The target is a peptidase M23 domain-containing protein.

Target sequence: MGIFDWFTSGRLTCDWNCHRARGSRGGEDRSHRPGSPILAPYDAVVTYGMYSDGASYVQFKYSNGYAHRAIHNQQEGRVPNGSHVSAGTLCALSDGRIGTFGAGTSSGSHIHFQGHAPDGTRIPWQDVPPPVSLSGGSSRPITQPETTTEEETFMRLVNITGDEGVWFLAPGIAPVKVQDTYHLTLLTRLIENTKTDDDRETFNARERDIIGAYLRGIAP

Starting minibinder sequence: MKWKEVKFEELKHAIRSWLSEDGTLAAELAYIEYEDQFVLQIKKVVNGKIEPKPIKEIKVPLEKFIKKGSSNEELAKRIVEYFKEELEKI

Folding the sequences together gives this model.
């Protein structure tokens, strides 16, 4: 059984080039019945999220800093958020039916699958290289979480020319206008902390709640 | 058709939403981040409830609205005005 058979068994409806042609950063859509399994392709850290339109996703983050995301999945069939899992672990059940959890603006049941380079750039799911592991060996799940390079934590604070405001941008997250200077300072600390292994920062519970809202694309 | 901007509890993820003046249609504007697309969905209102299946859908890539040197407020205005114009065609 191929490690991607759970995805490639579905009928192709829009490939990378199809997505790019319509102005998307890219991905691949395949038809799947609701409740189809979504398995970890490789040993991974698994996280779950929601896009601003209500589309759900599961992310598989790898030791080499690459990632996959599968979009339009049920709330059921999940492992605990942040789990280390082995390749082949069931981590989500597909959906995408209009009006159901995680569908967002989906027109019907399917899986959207995409790859992410360590700097957060969208790439074809096929181009995510397997993380280094001993094939056929008894390896442990990939170390949580920050084995990635700074390029993978591609969070930014930007001004748009002629704009008085600052915006928080992150891969796969709707842009969020930074609320005030306290939030700006906090997000600046977060971004700088991701650029060095030698300078760990401690965030208190309030700071983590604020950071969490921005990482979900929700204005605080 | 004439529309008024309203807020619906049922449309939790809408950036903006409208009700037709005759009360028979709801419109929802949302952003699909993984596709970089705005989507306007038109849905029937039946017995005071919004039907989940859209009867019409208009998708427009974000890049259509980007203009160098414009503020976020100007960008938001262009997006809303574009979709309000599309609503008038319904």
């Amino acid at each position: 059984m191929g490690i991607f058979d759970w995805f490639t068994s579905g009928r192709l409806t829009c490939d990378w080039n199809c997505h790019r042609a319509r102005g998307s950063r890219g991905g691949e859509d395949r038809s799947h019945r609701p409740g189809s399994p979504i398995l970890a392709p490789y040993d991974a850290v698994v996280t779950y999220g929601m896009y601003s339109d209500g589309a759900s996703y599961v992310q598989f983050k790898y030791s080499n800093g690459y990632a996959h995301r599968a979009i339009h999945n049920q709330q059921e069939g999940r492992v605990p958020n942040g789990s280390h899992v082995s390749a082949g672990t069931l981590c989500a059940l597909s959906d995408g039916r209009i009006g159901t959890f995680g569908a967002g603006t989906s027109s019907g049941s399917h899986i959207h699958f995409q790859g992410h380079a360590p700097d957060g750039t969208r790439i074809p799911w096929q181009d995510v290289p397997p993380p280094v592991s001993l094939s056929g060996g008894s390896s442990r799940p990939i170390t949580q979480p920050e084995t990635t390079t700074e390029e993978e934590t591609f969070m930014r604070l930007v001004n748009i020319t002629g704009d008085e405001g600052v915006w928080f941008l992150a891969p796969g997250i709707a842009p969020v206008k930074v609320q005030d200077t306290y939030h700006l300072t906090l997000l600046t600390r977060l971004i700088e902390n991701t650029k060095t292994d030698d300078d760990r920062e401690t965030f208190n519970a309030r700071e983590r709640d604020i950071i969490g809202a921005y990482l979900r694309g929700i204005a605080p | 058709m004439k529309w008024k901007e309203v807020k619906f509890e049922e449309l939790k993820h809408a950036i903006r939403s409208w009700l037709s003046e005759d009360g028979t249609l709801a419109a929802e504007l949302a952003y699909i981040e993984y596709e970089d697309q705005f989507v306007l969905q038109i849905k029937k209102v039946v017995n005071g409830k919004i039907e989940p299946k859209p009867i019409k859908e208009i998708k427009v890539p974000l890049e259509k609205f980007i203009k160098k040197g414009s503020s976020n407020e100007e960008l938001a205005k262009r997006i809303v005005e574009y979709f309000k114009e599309e609503l008038e065609k319904i």

All structures and outcomes described here come from a structural model and, however plausible, have not been verified by experiment.

## Candidate 1: positions 13, 34 and 36

Three substitutions in the starting design, histidine 13 to aspartate, tyrosine 34 to leucine and aspartate 36 to tyrosine, are predicted to impair binding severely. In the parent, the binder's His13 rests against target Asp53 and Gly54, its loop residue Tyr34 nestles among target Tyr51, Ala55, Ile71, His72 and His112, and its Asp36 forms a salt bridge with target Arg25. The candidate cannot be placed reliably. Putting an acid beside an acid, removing an aromatic ring and breaking a charge pair could each contribute.

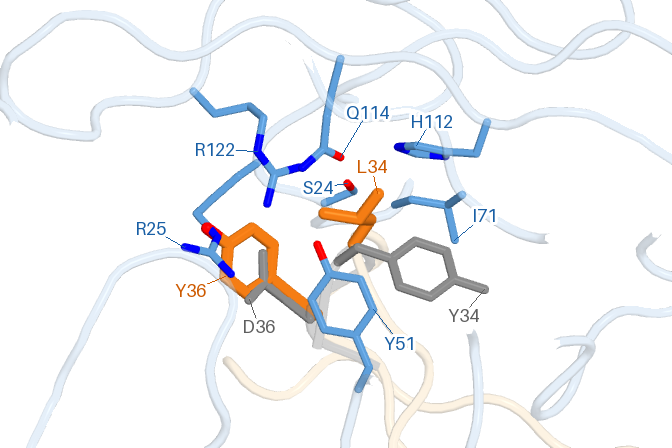
Tyrosine 34 to leucine and aspartate 36 to tyrosine, overlaid on the parent's pose near target Arg25, Tyr51 and His112, with old side chains gray, new ones orange and target residues blue. Dashes in these pictures mark polar contacts in a single prediction; the description keeps to bonds found in a majority of the models.

## Candidate 2: positions 36 and 39

With aspartate 36 to lysine and valine 39 to histidine, both in the fourth strand, computed binding falls steeply. No dependable pose emerges. Lysine would bring a positive charge to target Arg25, where the parent offers a negative one, while histidine replaces the compact side chain lying against target Thr105. Either could be responsible.

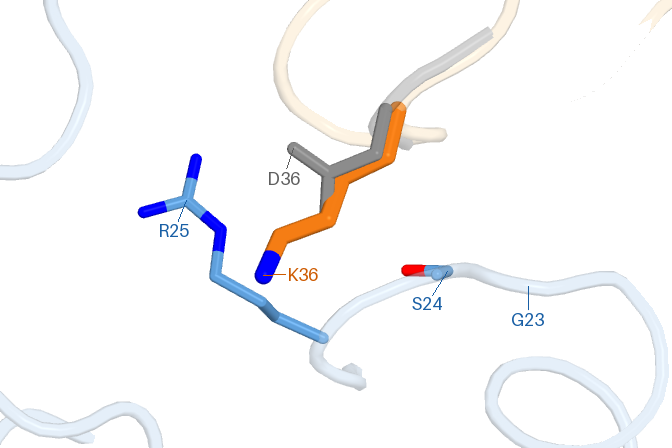
Aspartate 36 to lysine, overlaid on the parent's pose beside target Ser24 and Arg25.

## Candidate 3: position 52

Changing proline 52 to glutamine gives a much poorer predicted binder. This loop proline only grazes target Ile98 and Gly99, so its contacts do not explain why the model can no longer settle on a complex. Its ring may help hold the binder's loop in shape.

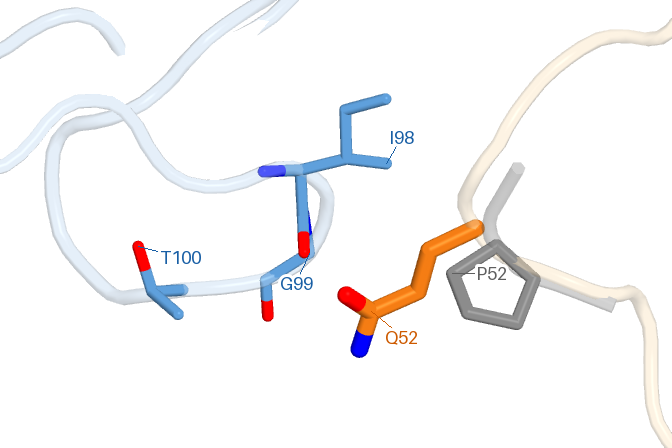
Proline 52 to glutamine, overlaid on the parent's pose near target Ile98 and Gly99.

## Candidate 4: position 57

Glutamate 57 to arginine, in the fifth strand, is predicted to improve binding. The glutamate makes only marginal contact with target Thr105, whereas arginine hydrogen bonds to that residue's backbone. A long hydrogen-bond donor plausibly suits an exposed loop carbonyl better than an acid does. The binder's His13 also gains a bond to the backbone of target Ser52, although its Ile32 eases away from Thr105 and its Glu35 loses a bond to target Ser24. This candidate becomes the parent.

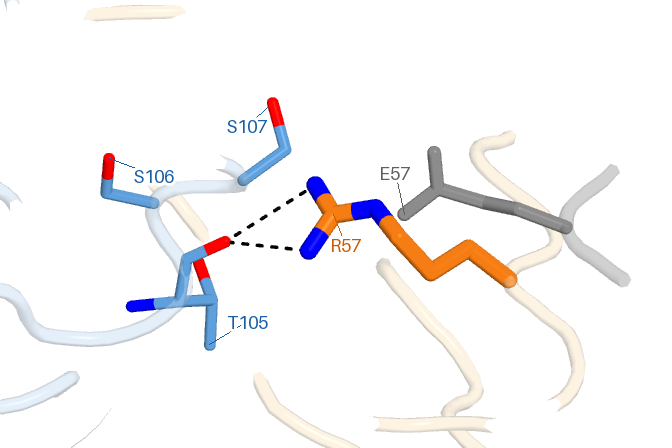
Glutamate 57 to arginine, beside target Thr105, Ser106 and Ser107.

## Candidate 5: position 37

Replacing glutamine 37 with serine leaves computed binding about level. From the fourth strand, the glutamine hydrogen bonds to the backbone of target Arg22, which the shorter serine scarcely reaches. The pose shifts, and the binder's Glu35 loses its salt bridge to the same arginine. Neither interaction appears indispensable here, but the parent is kept.

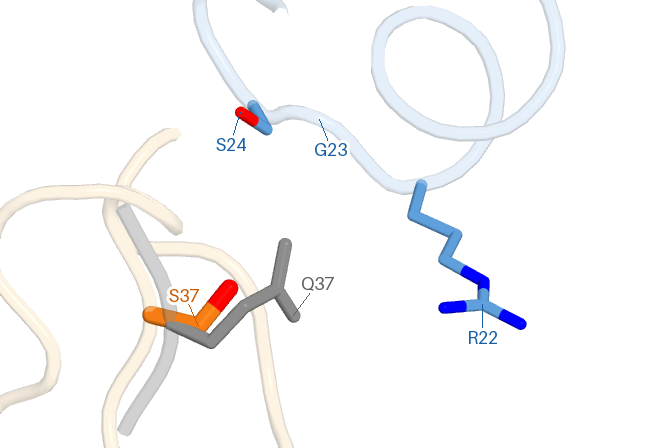
Glutamine 37 to serine, near target Arg22, Gly23 and Ser24.

## Candidate 6: position 61

The substitution of proline 61 to tyrosine comes out far behind in the prediction. The proline, in the fifth strand, brushes target Arg22 and Gly23. Tyrosine makes fuller contact with Arg22, but the binder repositions: its Gln37 loses the bond to the Arg22 backbone while its Ile32 returns to target Thr105. Since candidate 5 tolerates losing that bond, a likelier cause is the ring's bulk or the loss of proline's backbone restraint.

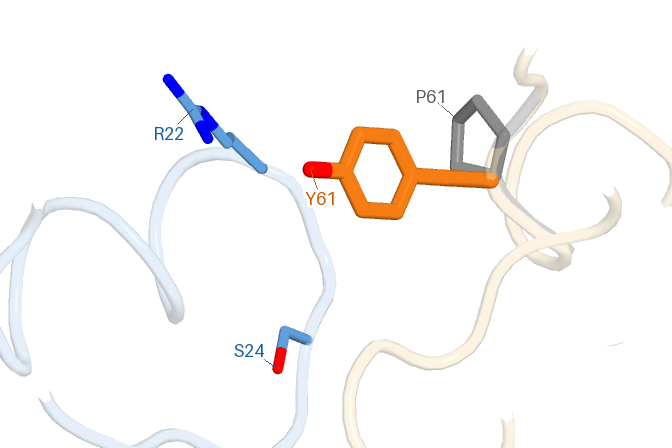
Proline 61 to tyrosine near target Arg22 and Ser24, with the parent overlaid on the new pose.

## Candidate 7: positions 33 and 72

Glutamate 33 to asparagine, paired with asparagine 72 to tryptophan, is less likely to bind, by the model. In the parent's loop, Glu33 hydrogen bonds to both the side chain and backbone of target Ser52. Asparagine loses these bonds in a shifted pose, perhaps for lack of reach, though contact with target Tyr51 and a backbone bond to target Arg25 survive. In the binder's helix, Asn72 skims target Val158 and tryptophan finds no lasting contact, so its share is unclear.

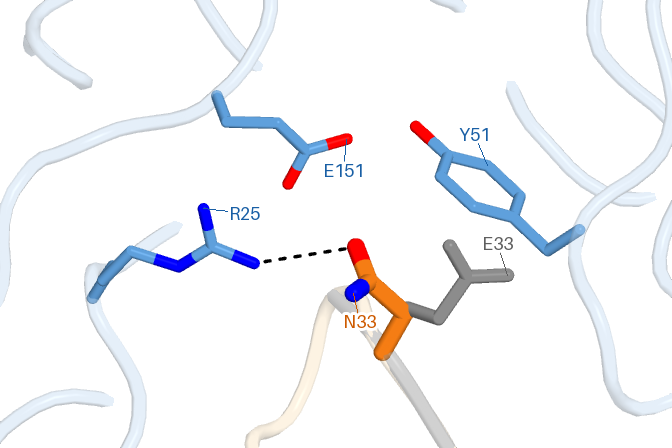
Glutamate 33 to asparagine near target Arg25 and Tyr51, with the parent overlaid on the new pose.

## Candidate 8: positions 35 and 73

Computed binding drops sharply with glutamate 35 to glycine and glutamate 73 to methionine. The parent's Glu35 lies against target His19 and pairs with target Arg22, while its helical Glu73 has no persistent target contact. The candidate yields no reliable complex. Glycine is the more obvious suspect, since it removes the acid and may loosen the binding loop, but it is not tested alone.

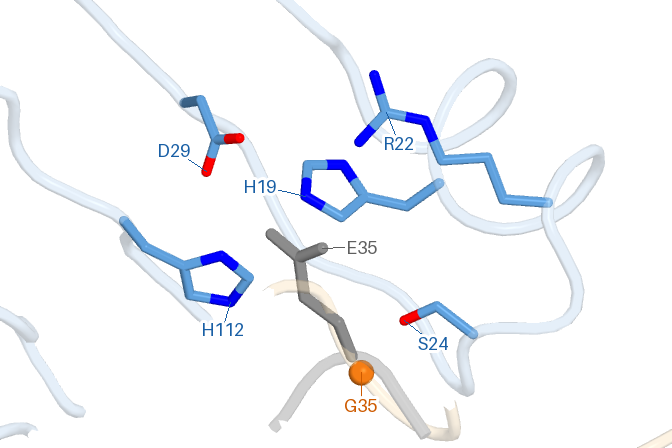
Glutamate 35 to glycine, overlaid on the parent's pose among target His19, Arg22, Asp29 and His112.

## Candidate 9: position 39

On its own, valine 39 to glutamine is predicted to weaken binding greatly. The valine sits against target Thr105, and without it the binder's placement becomes uncertain. A short, branched, nonpolar side chain favors a strand and can meet threonine's methyl group. The longer, polar glutamine probably serves both roles less well.

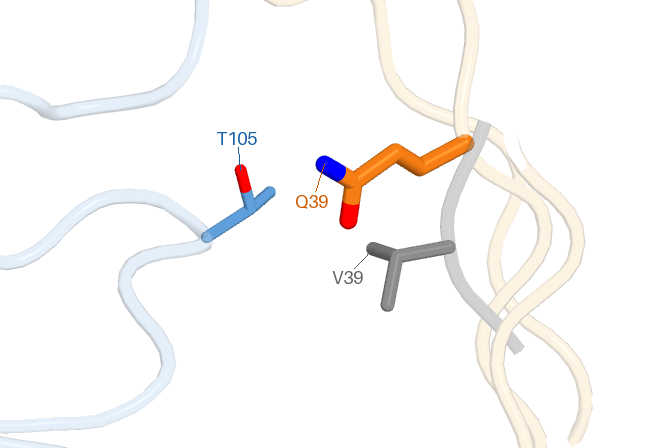
Valine 39 to glutamine, beside target Thr105.

## Candidate 10: positions 15 and 36

Isoleucine 15 to glutamate together with aspartate 36 to glutamate makes a far poorer predicted binder. The binder's Glu36 keeps the salt bridge with target Arg25 but loses aspartate's bond to the Arg25 backbone and its contact with target Ser24. As the pose moves, the binder's Glu33 also loses its backbone bond to Arg25. Side-chain length may therefore matter, though the new Glu15, which merely brushes target Ser52, could instead be unsettling the binder's second strand.

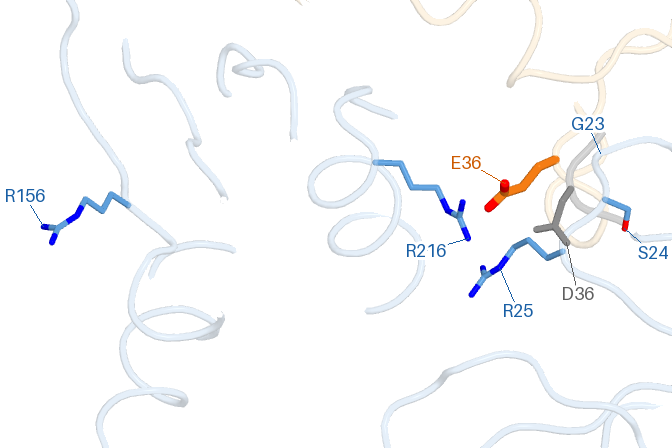
Aspartate 36 to glutamate, near target Gly23, Ser24 and Arg25.

## Candidate 11: positions 33 and 54

Combining glutamate 33 to tyrosine with proline 54 to valine sends computed binding far down. The model finds no convincing arrangement for the complex. Tyrosine may be unable to reproduce glutamate's hydrogen bonds to target Ser52, and valine removes a loop proline that lightly touches target Ile98. The two effects cannot be separated.

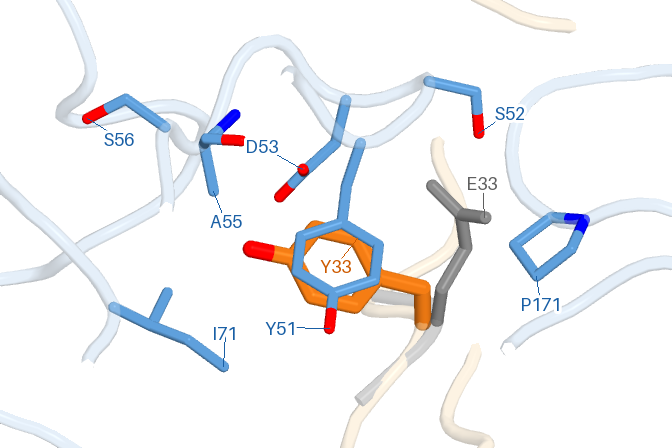
Glutamate 33 to tyrosine, overlaid on the parent's pose near target Tyr51, Ser52 and Asp53.

## Candidate 12: positions 15 and 32

Isoleucine 15 to glutamate, this time with isoleucine 32 to valine, finishes far behind the parent in the prediction. The pose shifts, bringing the binder's Val32 and Ala30 against target Asp53 and giving its Arg57 a bond to the backbone of target Ser106. Meanwhile its His13 and Glu33 lose their bonds to the backbone of target Ser52, which Glu15 only grazes. Sharing Glu15 with candidate 10 casts suspicion on that charge, without isolating it.

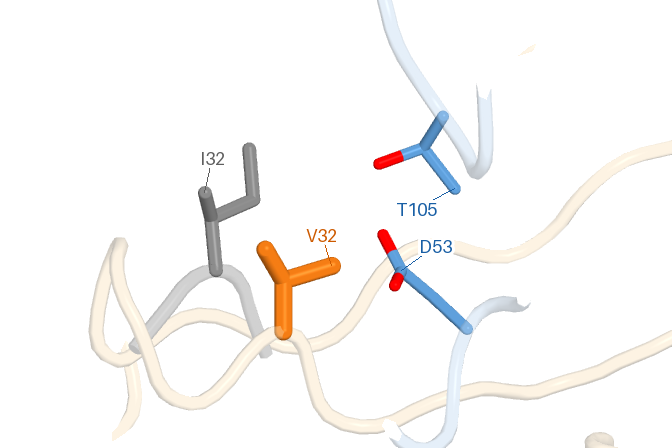
Isoleucine 32 to valine, near target Asp53 and Thr105.

## Candidate 13: positions 33, 34 and 72

The model rates glutamate 33 to alanine, tyrosine 34 to glycine and asparagine 72 to leucine, taken together, as much less likely to bind. No trustworthy pose remains. The loop loses both the side chain that bonds to target Ser52 and the ring that fits among target Tyr51, Ala55, Ile71 and His112. Those losses probably outweigh the change at the binder's peripheral position 72.

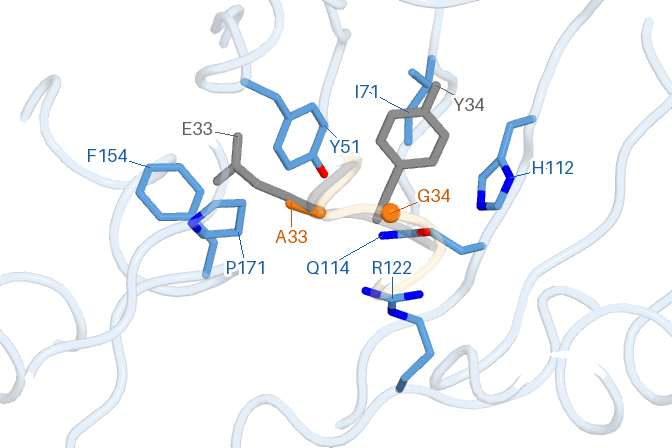
Glutamate 33 to alanine and tyrosine 34 to glycine, overlaid on the parent's pose near target Tyr51, Ile71 and His112.

## Candidate 14: positions 32 and 59

With isoleucine 32 to glutamine and lysine 59 to arginine, computed binding goes up. In the third strand, isoleucine has only slight contact with target Asp53 and Thr105, whereas glutamine lies against Thr105 and hydrogen bonds to its side chain and backbone. In the fifth strand, Arg59 adds contact with target Arg22 while remaining, like the lysine, close to that positive charge. Flat guanidinium groups can stack despite their repulsion, which may help. Either substitution could supply the gain, and both pass into the new parent.

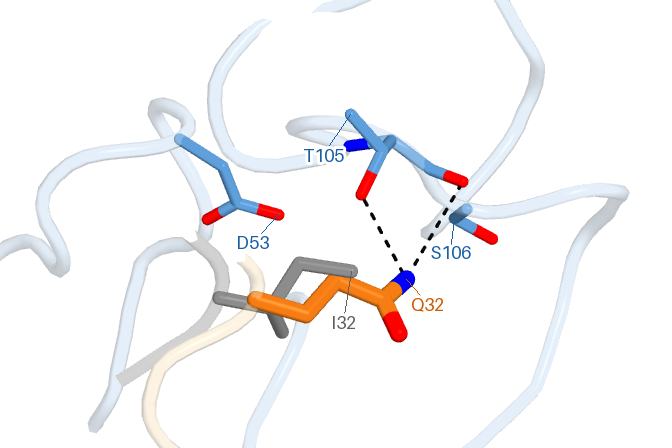
Isoleucine 32 to glutamine, beside target Asp53, Thr105 and Ser106.

## Candidate 15: positions 41 and 57

Glutamine 41 to proline with arginine 57 to lysine is predicted to impair binding heavily. Lysine keeps the bond to the backbone of target Thr105 and adds one to target Ser107, and the binder's position 41 stays in marginal contact with Thr105. However, the pose shifts, costing the binder's Gln32 its bond to the Thr105 backbone and its Asp36 the contact with target Ser24. Proline lacks a backbone amide hydrogen and may distort the fourth strand, though lysine cannot be cleared.

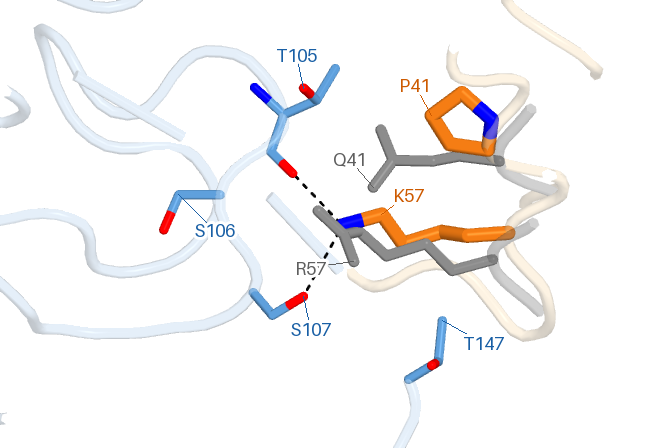
Arginine 57 to lysine and glutamine 41 to proline, near target Thr105, Ser106 and Ser107.

## Candidate 16: positions 39 and 57

Valine 39 to histidine, also paired with arginine 57 to lysine, leaves a much weaker predicted binder. Both parent residues engage target Thr105, and the candidate has no well-defined pose. Lysine can still make the backbone bond in candidate 15, whereas every replacement of Val39 accompanies the loss of a reliable complex, so histidine is the stronger suspect.

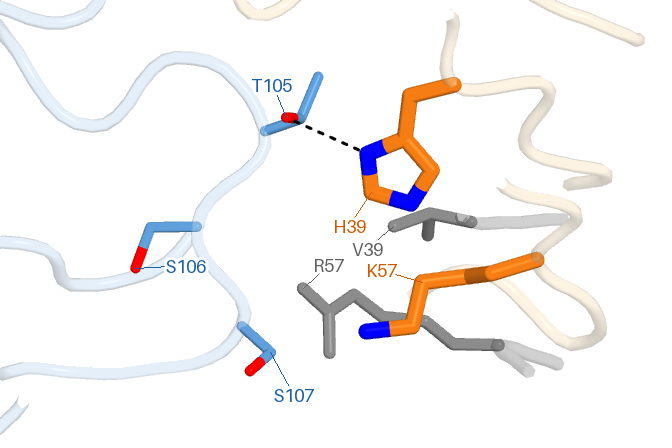
Arginine 57 to lysine and valine 39 to histidine, near target Thr105 and Ser107.

## Candidate 17: positions 31 and 54

Computed binding is far lower after tyrosine 31 to threonine and proline 54 to aspartate. In the parent, Tyr31 in the third strand bonds through its backbone to target Ser52, and Pro54 rests on target Ile98. The candidate cannot be positioned with confidence. Threonine could in principle keep a backbone bond, so the cause may lie in the binder's own packing or in offering a charge to nonpolar Ile98.

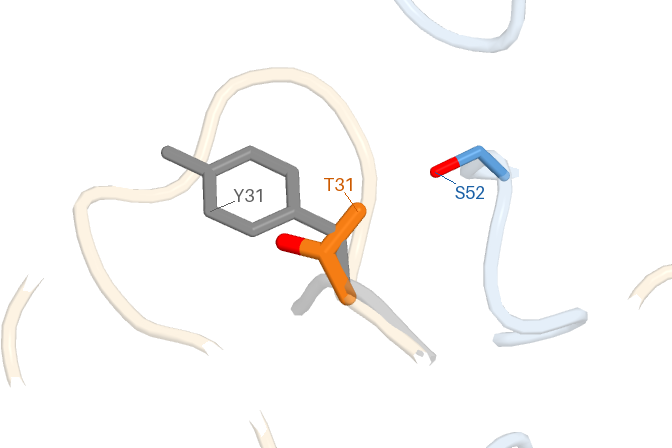
Tyrosine 31 to threonine, overlaid on the parent's pose beside target Ser52.

## Candidate 18: positions 34, 35 and 70

Tyrosine 34 to histidine, glutamate 35 to aspartate and serine 70 to aspartate together come out ahead in the prediction. The binder's His34 keeps contact with target Tyr51, Ile71 and His112 and the backbone bond to target Arg122, while giving up target Ala55 and His72. Its Asp35 retains the salt bridge to target Arg22 and the bond to target Ser24, loses bonds to target His19 and His112, and no longer lies close to target Asp29. Relief of that repulsion may explain the gain, although no substitution is isolated.

The binder's loop position 70 has no stable target contact before or after. The pose shifts, and of its links to target Thr105 the binder's Gln32 keeps only the side-chain hydrogen bond. All three substitutions are retained.

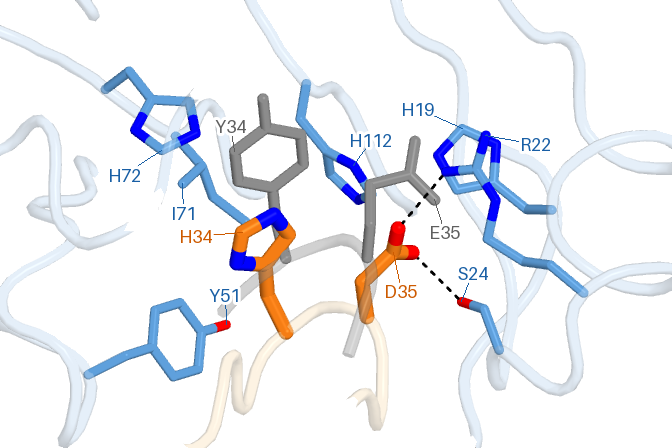
Tyrosine 34 to histidine and glutamate 35 to aspartate, among target Arg22, Ser24, Tyr51, Ile71 and His112.

## What the predictions favor

Candidate 18 is the best design overall, a far better predicted binder than the start, with a confidently modelled interface. It carries glutamine 32, histidine 34, aspartate 35, arginine 57, arginine 59 and aspartate 70.

Final sequence: MKWKEVKFEELKHAIRSWLSEDGTLAAELAYQEHDDQFVLQIKKVVNGKIEPKPIKRIRVPLEKFIKKGDSNEELAKRIVEYFKEELEKI

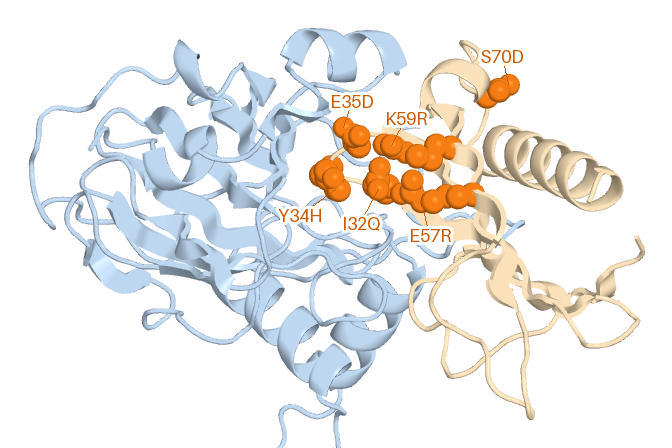
The whole final complex, with the target pale blue, the binder pale orange and side chains that differ from the start as orange spheres.

The predictions favor an interface centered on binder positions 33 to 36. Glutamate at 33 reaches target Tyr51 and Ser52, and an aromatic ring at 34 fits among target Tyr51, Ile71 and His112, with histidine sufficient in the best design. Short acids at 35 and 36 pair with target Arg22 and Arg25, the first staying clear of target Asp29.

Around target Thr105, the model prefers a compact valine at binder position 39, flanked by hydrogen-bonding side chains: arginine at 57 and, less certainly, glutamine at 32. The binder's His13 lies against target Asp53 and Gly54, and its Gln37 and Arg59 meet target Arg22, although position 37 tolerates serine.

The clearest substitutions to avoid, each tested alone, are glutamine at binder positions 39 or 52 and tyrosine at 61. Combined substitutions also argue against glycine in the binding loop, replacing Glu33, Asp36 or Pro54, an acid at 15 and proline at 41. Extra contacts alone do not ensure better predicted binding, and prolines that hardly meet the target can still matter greatly, probably by preserving the binder's shape.